The starting design was an 85-residue helical minibinder modelled against the terminase small subunit from Caudoviricetes, the tailed phages. The target sequence may represent only one domain of that protein. All structures and binding outcomes described here were computed predictions, and none was measured in an experiment.

Target: MSMTRRQKREAQQQRADMQAVLGTPEGRRVIAWVLDRCGLLAPNLRADPIHEGRRAVGLDIVSAMEAIDPLILPRILAEEITRKQRDASEQPEELSDED

Starting design: NVIERIRKKLEKLIKRAKKIKEKAKKAGKYTTKVKEKLLEIQIEAAKLIEKLREEAGGENEEVDEEAEEYEAAMSTADVEKAIRQ

Structure prediction before any mutation:
């Protein structure tokens, strides 16, 4: 069945919102955080249903991003890797407030 | 040579990704498990690409162009488009 007029407007709004998110460094960082929470950025993929469900949501997000910009995922990954490498190399001593 | 070892690993990842993508295109199925395998390859490749840039001394246009080629070769967008059509 074809989409209703309301459904078309909602899809257009969703696409525009995703474009806005992907267009900023802050938005891309939030996306990377969400994908990490979905378990997609971890080196080990677990097979149990809870983890599979989380990954499925993350993969839906990836598909939505690639529909807007087919090369956005490499950009997000490169930014995330570079940031994590920088943080690891700086290892400033952080004061513990909870000893 | 560290750079050459990284390039060899990237070439192996590209070959794996291409085989997986071709299998999915011929089968007409882009399952969740196929998506997960390709994403795992893309993440490992992204790590190797950043190591390659680091070994080349940071800003290097030739390495950046090489990286773009690896990234395009592993992109999954063409699989979704091919299977839908």
């Amino acid at each position: 069945m074809s989409m209703t007029r309301r459904q078309k407007r909602e899809a257009q709004q969703q696409r525009a919102d995703m474009q806005a998110v992907l267009g900023t460094p802050e938005g891309r960082r939030v996306i990377a955080w969400v994908l990490d929470r979905c378990g997609l950025l971890a080196p080990n993929l677990r097979a149990d249903p809870i983890h599979e469900g989380r990954r499925a949501v993350g993969l839906d997000i990836v598909s939505a991003m690639e529909a807007i910009d087919p090369l956005i995922l490499p950009r997000i990954l490169a930014e995330e890797i570079t940031r994590k490498q920088r943080d690891a190399s700086e290892q400033p001593e952080e004061l513990s407030d909870e000893d | 040579n560290v750079i050459e070892r990284i390039r060899k690993k990237l070439e192996k990842l590209i070959k794996r990704a291409k085989k997986i993508k071709e299998k999915a295109k011929k089968a007409g199925k882009y399952t969740t498990k196929v998506k997960e395998k390709l994403l795992e390859i893309q993440i490992e490749a992204a790590k190797l690409i950043e190591k390659l840039r680091e070994e080349a001394g940071g800003e290097n246009e030739e390495v950046d162009e090489e990286a773009e080629e690896y990234e395009a070769a592993m992109s999954t967008a063409d699989v979704e488009k091919a299977i839908r059509q």

The binder lay with its second helix across a largely hydrophobic surface. Along this helix, Lys35 rested on target Leu59, Glu36 formed a salt bridge with target Arg55, and Leu39 met target Leu40. Ile43, Ala46, Lys47 and Glu50 together covered the target's Leu41, Leu77, Ala78 and Ile81. Further along the binder, Glu71 touched target Pro74, Ser75 and Ala77 met target Pro70, and Thr76 hydrogen-bonded to target Glu66. Binder Glu80 hydrogen-bonded to target Ser63 but also lay near the like charge of Glu66.

Each mutant was made from, and compared with, the working design, meaning the best binder up to that point.

With isoleucine in place of Lys25, the modelled interaction got stronger. Neither side chain made a steady contact with the target from this position in the first helix. Binder Glu80 no longer sat close to target Glu66, which may have eased a repulsion, but the contacts offered no direct explanation. Ile25 was carried forward.

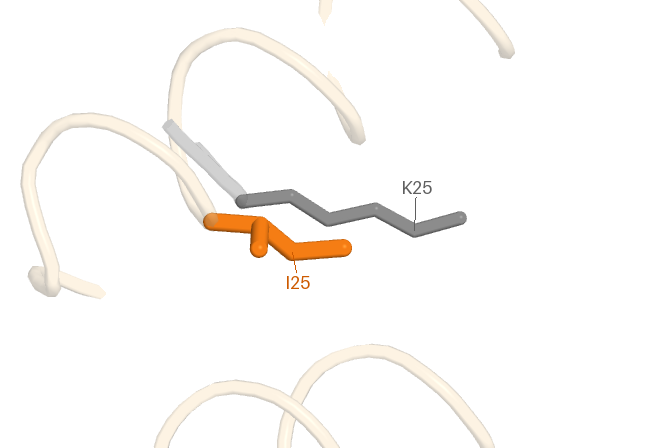
Isoleucine in place of Lys25, with the old side chain grey and the new one orange; target residues, blue in the close-ups, are too distant to appear here. Throughout, dashed lines are the polar contacts of just the one model drawn; a bond that most other predictions lack is treated as absent in the text.

Valine in place of Glu36 sent computed binding down. Glutamate had both leaned against target Arg55 and paired with its positive charge. The short, nonpolar valine still touched the arginine but could form no salt bridge, the likely reason for the loss. Glu36 was retained.

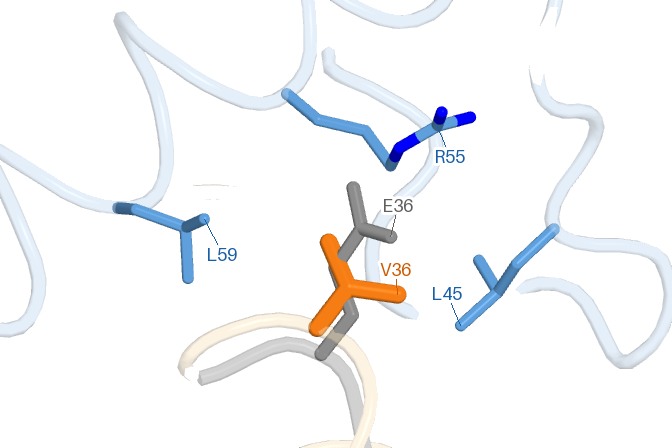
Valine in place of Glu36, shown with target Leu45, Arg55 and Leu59.

Putting arginine in place of Leu39 made the modelled interaction much weaker. Leucine had sat against target Leu40 from the middle of the second helix, whereas the mutant could not be placed on the target with confidence. A charged group was probably too costly to bury among the hydrophobic side chains there. The mutation was discarded.

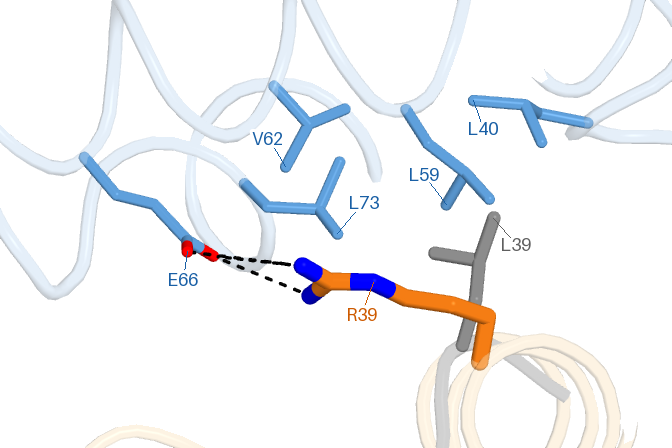
Arginine in place of Leu39, amid target Leu40, Leu59, Val62, Glu66 and Leu73.

Computed binding went down with lysine in place of Ala77. Both residues rested on target Pro70 from the binder's fourth helix, so the longer, charged side chain found no new partner. Binder Glu80 also returned to the vicinity of target Glu66. That repulsion may have contributed, although the contacts left the cause unclear, and the alanine stayed.

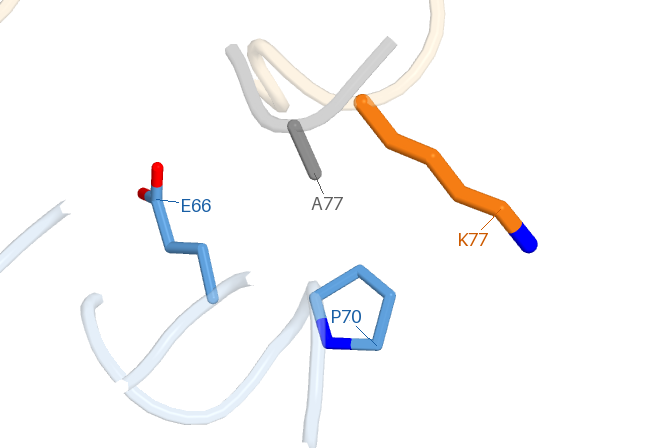
Lysine in place of Ala77, beside target Glu66 and Pro70.

A mutant with aspartate in place of Glu50 and glutamate in place of Thr76 had a weaker modelled interaction. The shorter Asp50 kept target Ile81, lost Ala78 and gained a hydrogen bond to Gln85. At position 76, the hydrogen bond to target Glu66 gave way to a contact between two negative side chains. Elsewhere, binder Lys35 gained a hydrogen bond to target Ser63, and binder Leu39 reached target Leu73. Charge repulsion was a plausible cause of the decline, but the mutations were not tested separately, and both were dropped.

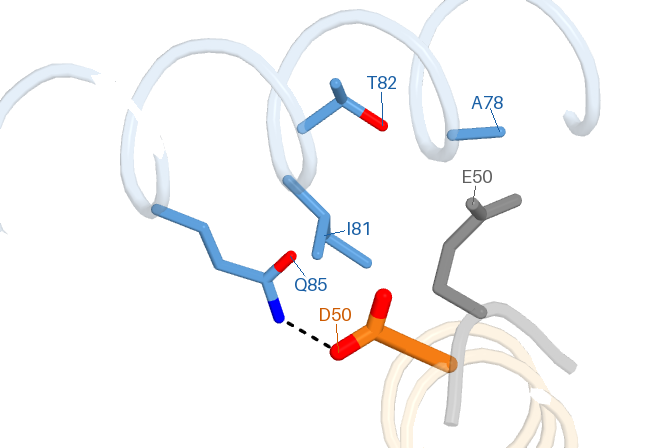
Aspartate in place of Glu50, near target Ala78, Ile81, Thr82 and Gln85.

With glutamine in place of Thr32 and phenylalanine in place of Leu39, computed binding went up. Threonine had only grazed target Leu59, while the longer glutamine lay against Ala56 and Leu59 and hydrogen-bonded to the backbone of target Glu52. Phenylalanine kept the contact with target Leu40 and added Leu41, Val62 and Leu73, suggesting that its ring filled a hydrophobic hollow more completely than leucine had. Either change could have accounted for the gain, and both entered the working design.

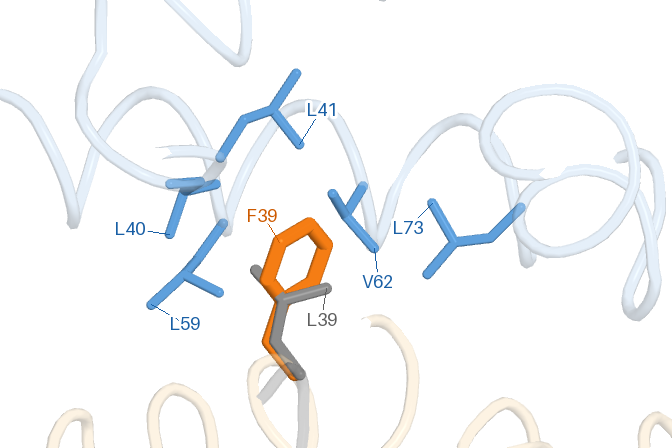
Phenylalanine in place of Leu39, with target Leu40, Leu41, Leu59, Val62 and Leu73.

The modelled interaction became far weaker with glutamine in place of both Glu36 and Glu71. Gln36 touched target Leu45 and Arg55 and hydrogen-bonded to the arginine, but the salt bridge was gone. Gln71 rested on target Pro74 just as glutamate had, and binder Phe39 picked up target Leu59. Loss of the charge pair would fit the earlier valine result, although removing the charge at position 71 may also have mattered. Both glutamates were kept.

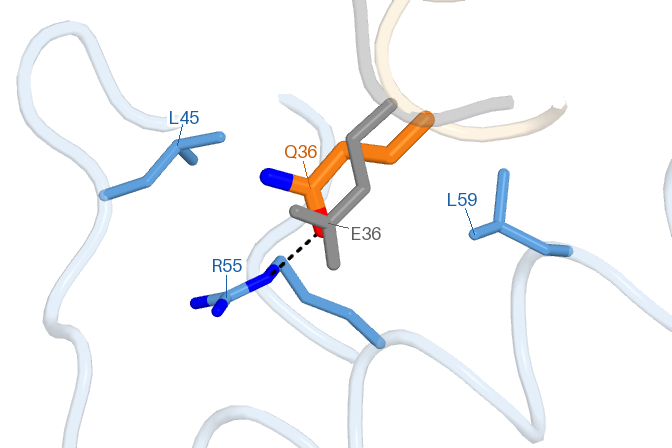
Glutamine in place of Glu36, next to target Leu45, Arg55 and Leu59.

Histidine in place of Thr76, together with lysine in place of Ala77, brought computed binding down. Histidine merely brushed target Glu66, to which threonine had hydrogen-bonded. Lysine left target Pro70 and bonded to the Glu66 backbone, while binder Ser75 lost its hydrogen bond to the Pro70 backbone. Larger residues seemed to fit poorly at the start of the fourth helix. Since Lys77 had been unfavourable alone, the histidine's share was uncertain. Neither was adopted.

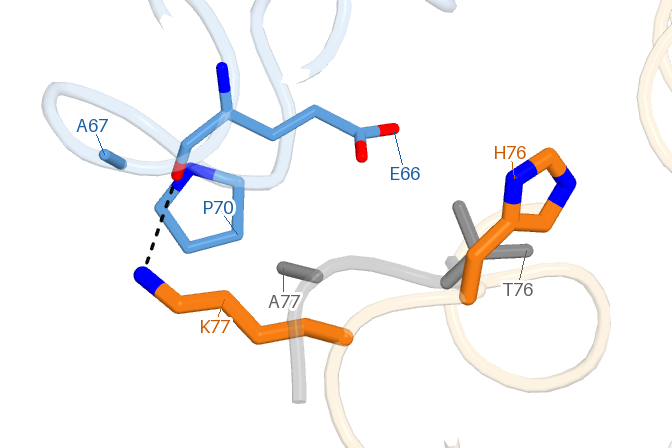
Histidine in place of Thr76 and lysine in place of Ala77, with target Glu66, Ala67 and Pro70.

Alanine in place of Ile43 left computed binding about the same. Isoleucine had lain against target Leu41 and Leu77, whereas alanine scarcely reached Leu77. These hydrophobic contacts apparently added little, perhaps because the nearby Phe39 also covered target Leu41. With nothing gained, Ile43 remained.

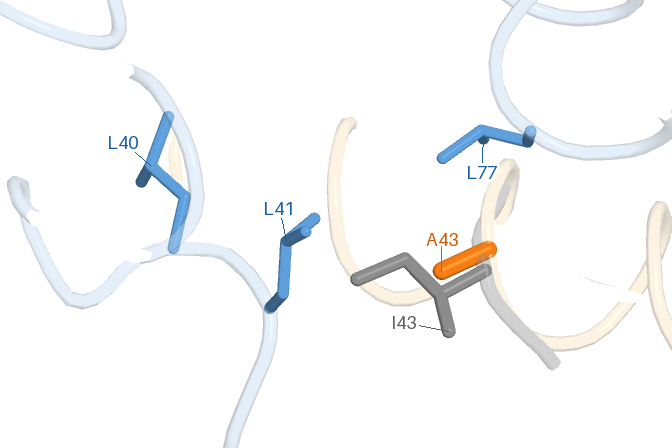
Alanine in place of Ile43, facing target Leu40, Leu41 and Leu77.

When tyrosine was put in place of Phe39 and aspartate in place of Glu50, computed binding went down sharply. Tyrosine hydrogen-bonded to the backbone of target Leu40 and touched Leu40, Leu59 and Leu73, but lost Leu41 and Val62. Binder Ile43 also lost target Leu41. Asp50 gave up the glutamate's packing on target Ala78 and Ile81, only skimming Ile81 and Gln85. The added hydroxyl may have shifted the ring out of its hydrophobic seat, but the shortened acid could also have been responsible. The pair was set aside.

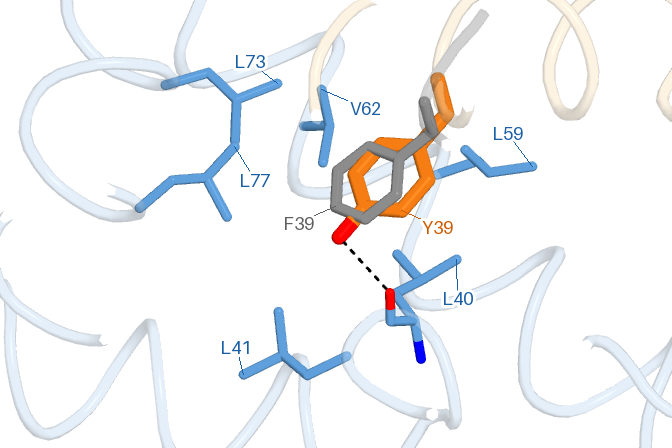
Tyrosine in place of Phe39, among target Leu40, Leu41, Leu59, Val62, Leu73 and Leu77.

Phenylalanine in place of Lys35 gave a much weaker modelled interaction. Lysine had lain against target Leu59, and after the change no reliable arrangement of the complex emerged. A flexible lysine can offer its carbon chain to a leucine while leaving its charge in water, whereas a rigid ring may have been too bulky one turn from Phe39. Lys35 was retained.

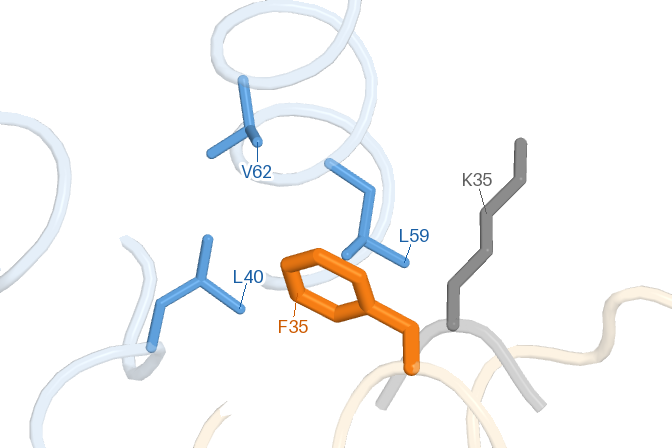
Phenylalanine in place of Lys35, near target Leu40, Leu59 and Val62.

Computed binding went down steeply for the mutant with arginine in place of Gln32 and glutamine in place of Glu36. Arg32 kept only target Ala56, losing Leu59 and the hydrogen bond to the Glu52 backbone. Gln36 again touched target Leu45 and Arg55, with a hydrogen bond replacing the salt bridge, and binder Phe39 again reached target Leu59. Together the mutations removed a negative charge and added a positive one near target Arg55, which probably disfavoured the complex. Neither was carried forward.

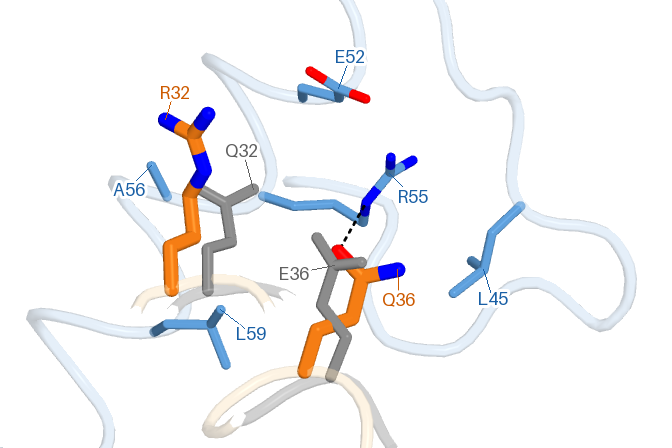
Arginine in place of Gln32 and glutamine in place of Glu36, with target Leu45, Glu52, Arg55, Ala56 and Leu59.

Methionine in place of Glu36 made the modelled interaction weaker. Its long, nonpolar side chain spread over target Leu40, Arg55 and Leu59, but the broader packing evidently did not repay the lost salt bridge. Valine, glutamine and methionine thus all pointed to the value of a negative charge here, and the glutamate stayed.

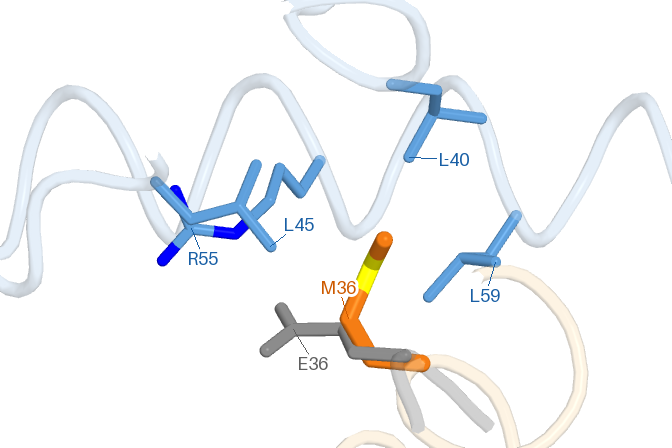
Methionine in place of Glu36, against target Leu40, Leu45, Arg55 and Leu59.

Leucine in place of Ala72 made the modelled interaction stronger. From the third helix, alanine had hardly reached target Leu71, whereas leucine settled against both Pro70 and Leu71, probably covering an exposed hydrophobic patch. The surrounding contacts also rearranged. Binder Glu68 met target Leu71, and both Gln42 and the backbone of Thr76 gained hydrogen bonds to target Glu66, while binder Ser75 and Ala77 let go of Pro70. Leu72 joined the working design.

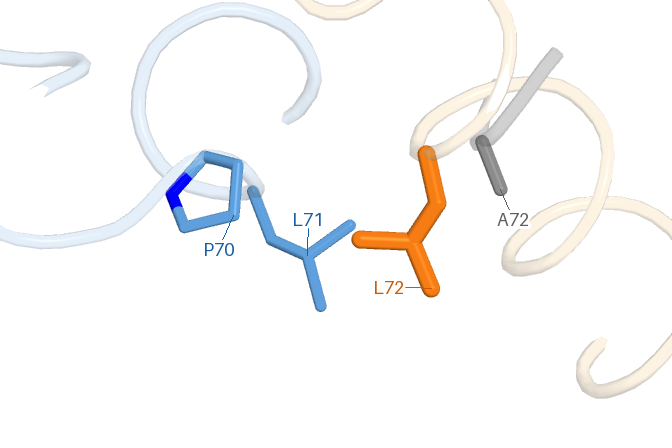
Leucine in place of Ala72, beside target Pro70 and Leu71.

With glutamate in place of Gln32, computed binding went down. The new residue touched only target Ala56, losing Leu59 and the hydrogen bond to the Glu52 backbone. Binder Glu36 and Phe39 both picked up target Leu59, but lost Leu45 and Leu41, respectively. Glutamate has nearly the shape of glutamine but cannot donate a hydrogen bond to a backbone carbonyl, which may explain the decline. Gln32 was kept.

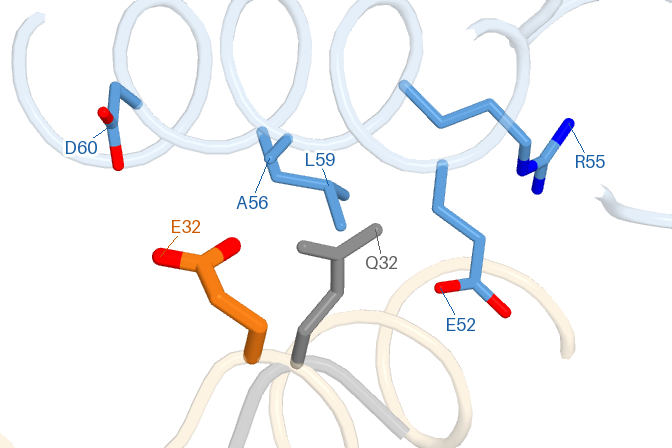
Glutamate in place of Gln32, with target Glu52, Arg55, Ala56, Leu59 and Asp60.

The modelled interaction was essentially unchanged by glutamate in place of Lys47 and lysine in place of Glu68. Glu47 rested on target Ile81 as lysine had, while Lys68 made only a glancing contact with target Leu71, where glutamate had packed. Both positions met uncharged residues, so charge probably mattered little, though opposing effects could have cancelled. The working design stood.

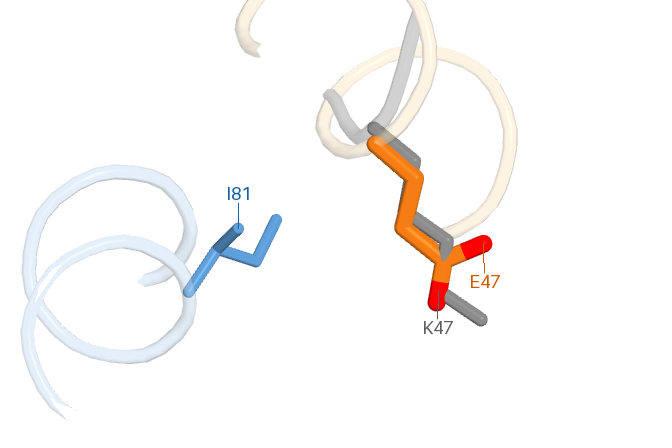
Glutamate in place of Lys47, next to target Ile81.

Arginine in place of Glu40, combined with isoleucine in place of Tyr70, produced no clear change in computed binding. Glu40 had been in only marginal contact with target Leu45. Arginine lay against that residue and hydrogen-bonded to the backbone of target Leu40, Ala42 and Pro43. Binder position 70, in the third helix, had no steady target contact with either side chain. The pair was not taken up.

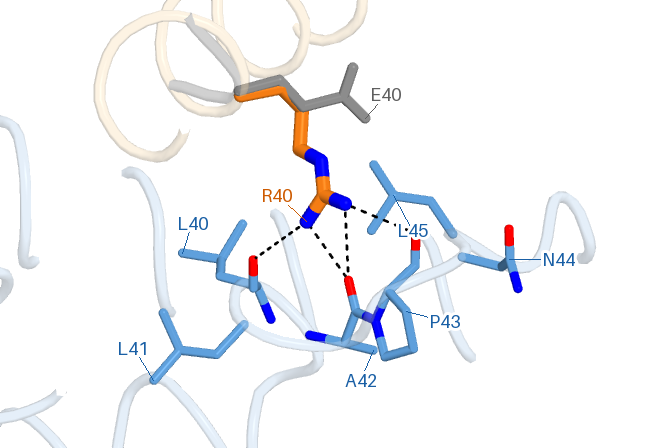
Arginine in place of Glu40, from the double mutant, alongside target residues Leu40 to Leu45.

On its own, arginine in place of Glu40 also left the modelled interaction about as strong as before. It made the same backbone hydrogen bonds and the same contact with target Leu45, implying that Ile70 had not masked a benefit. The cost of stripping water from a flexible, charged side chain and fixing it in position may have offset the new bonds. Glu40 remained.

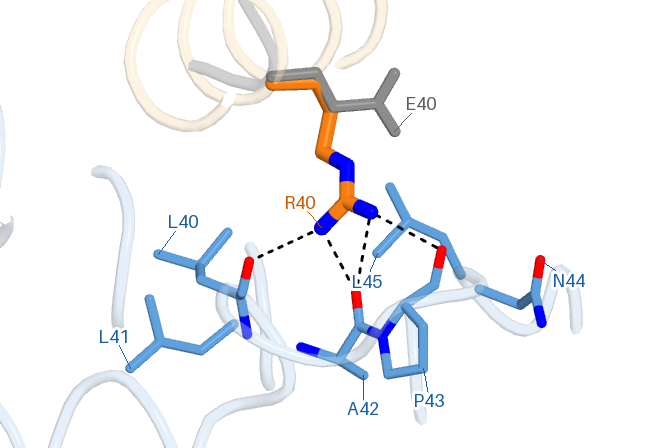
Arginine in place of Glu40 as a single mutation, alongside target residues Leu40 to Leu45.

With asparagine in place of Phe39 and alanine in place of Ile43, computed binding went far down. Phenylalanine had engaged target Leu40, Leu41, Val62 and Leu73, and isoleucine had touched Leu77, but the mutant yielded no dependable bound structure. Because Ala43 had been tolerated in an earlier working design, the small, polar asparagine was the likelier cause, although the two losses may have compounded. Both mutations were discarded.

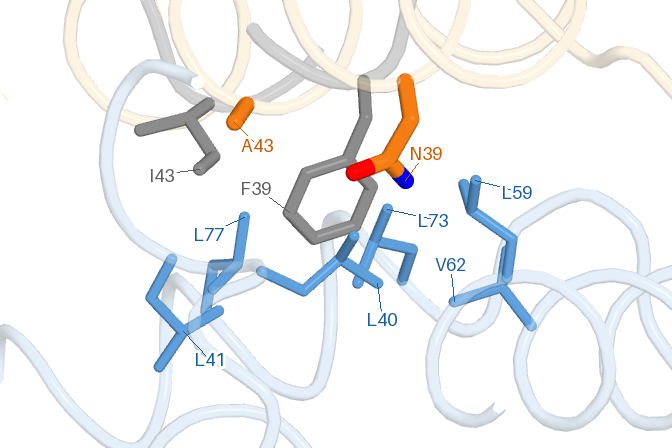
Asparagine in place of Phe39 and alanine in place of Ile43, with target Leu40, Leu41, Leu59, Val62, Leu73 and Leu77.

The best design overall carried isoleucine in place of Lys25, glutamine in place of Thr32, phenylalanine in place of Leu39 and leucine in place of Ala72. Its modelled interaction was far stronger than that of the starting design, and its interface was predicted with confidence.

Final design: NVIERIRKKLEKLIKRAKKIKEKAIKAGKYTQKVKEKLFEIQIEAAKLIEKLREEAGGENEEVDEEAEEYELAMSTADVEKAIRQ

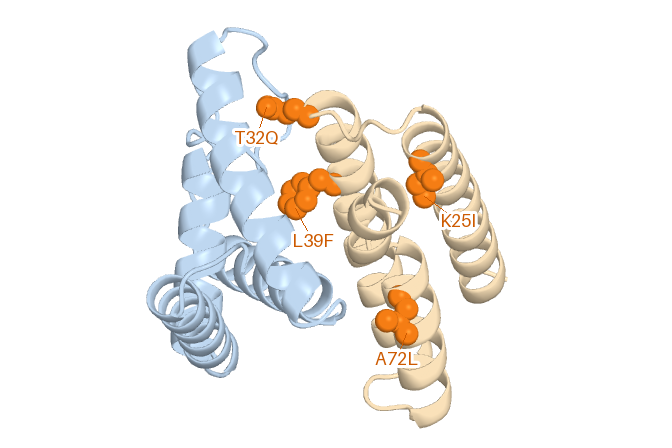
The final complex, with the target pale blue, the binder pale orange and the side chains that differ from the start shown as orange spheres.

Taken together, the predictions favoured a binder anchored by a large hydrophobic side chain at position 39, with phenylalanine fitting among target Leu40, Leu41, Val62 and Leu73. They also favoured leucine at position 72, against target Pro70 and Leu71. Around these hydrophobic contacts, the preferred residues were glutamate at 36 to pair with target Arg55, glutamine at 32 to bond to the target Glu52 backbone, and a flexible lysine at 35 over target Leu59. The compact Thr76 and Ala77 suited the area around target Glu66, and Glu50 appeared to have the reach needed for target Ala78 and Ile81. Binder positions 40, 43, 47 and 68 tolerated the changes tried, and Ile25 helped without touching the target.

The predictions argued against a negative charge at 32, arginine at 39, an uncharged residue at 36, an aromatic ring at 35 and lysine at 77. On the less certain evidence of paired mutations, they also disfavoured arginine at 32, polar groups at 39, a shorter acid at 50, and a bulky or acidic residue at 76 facing target Glu66.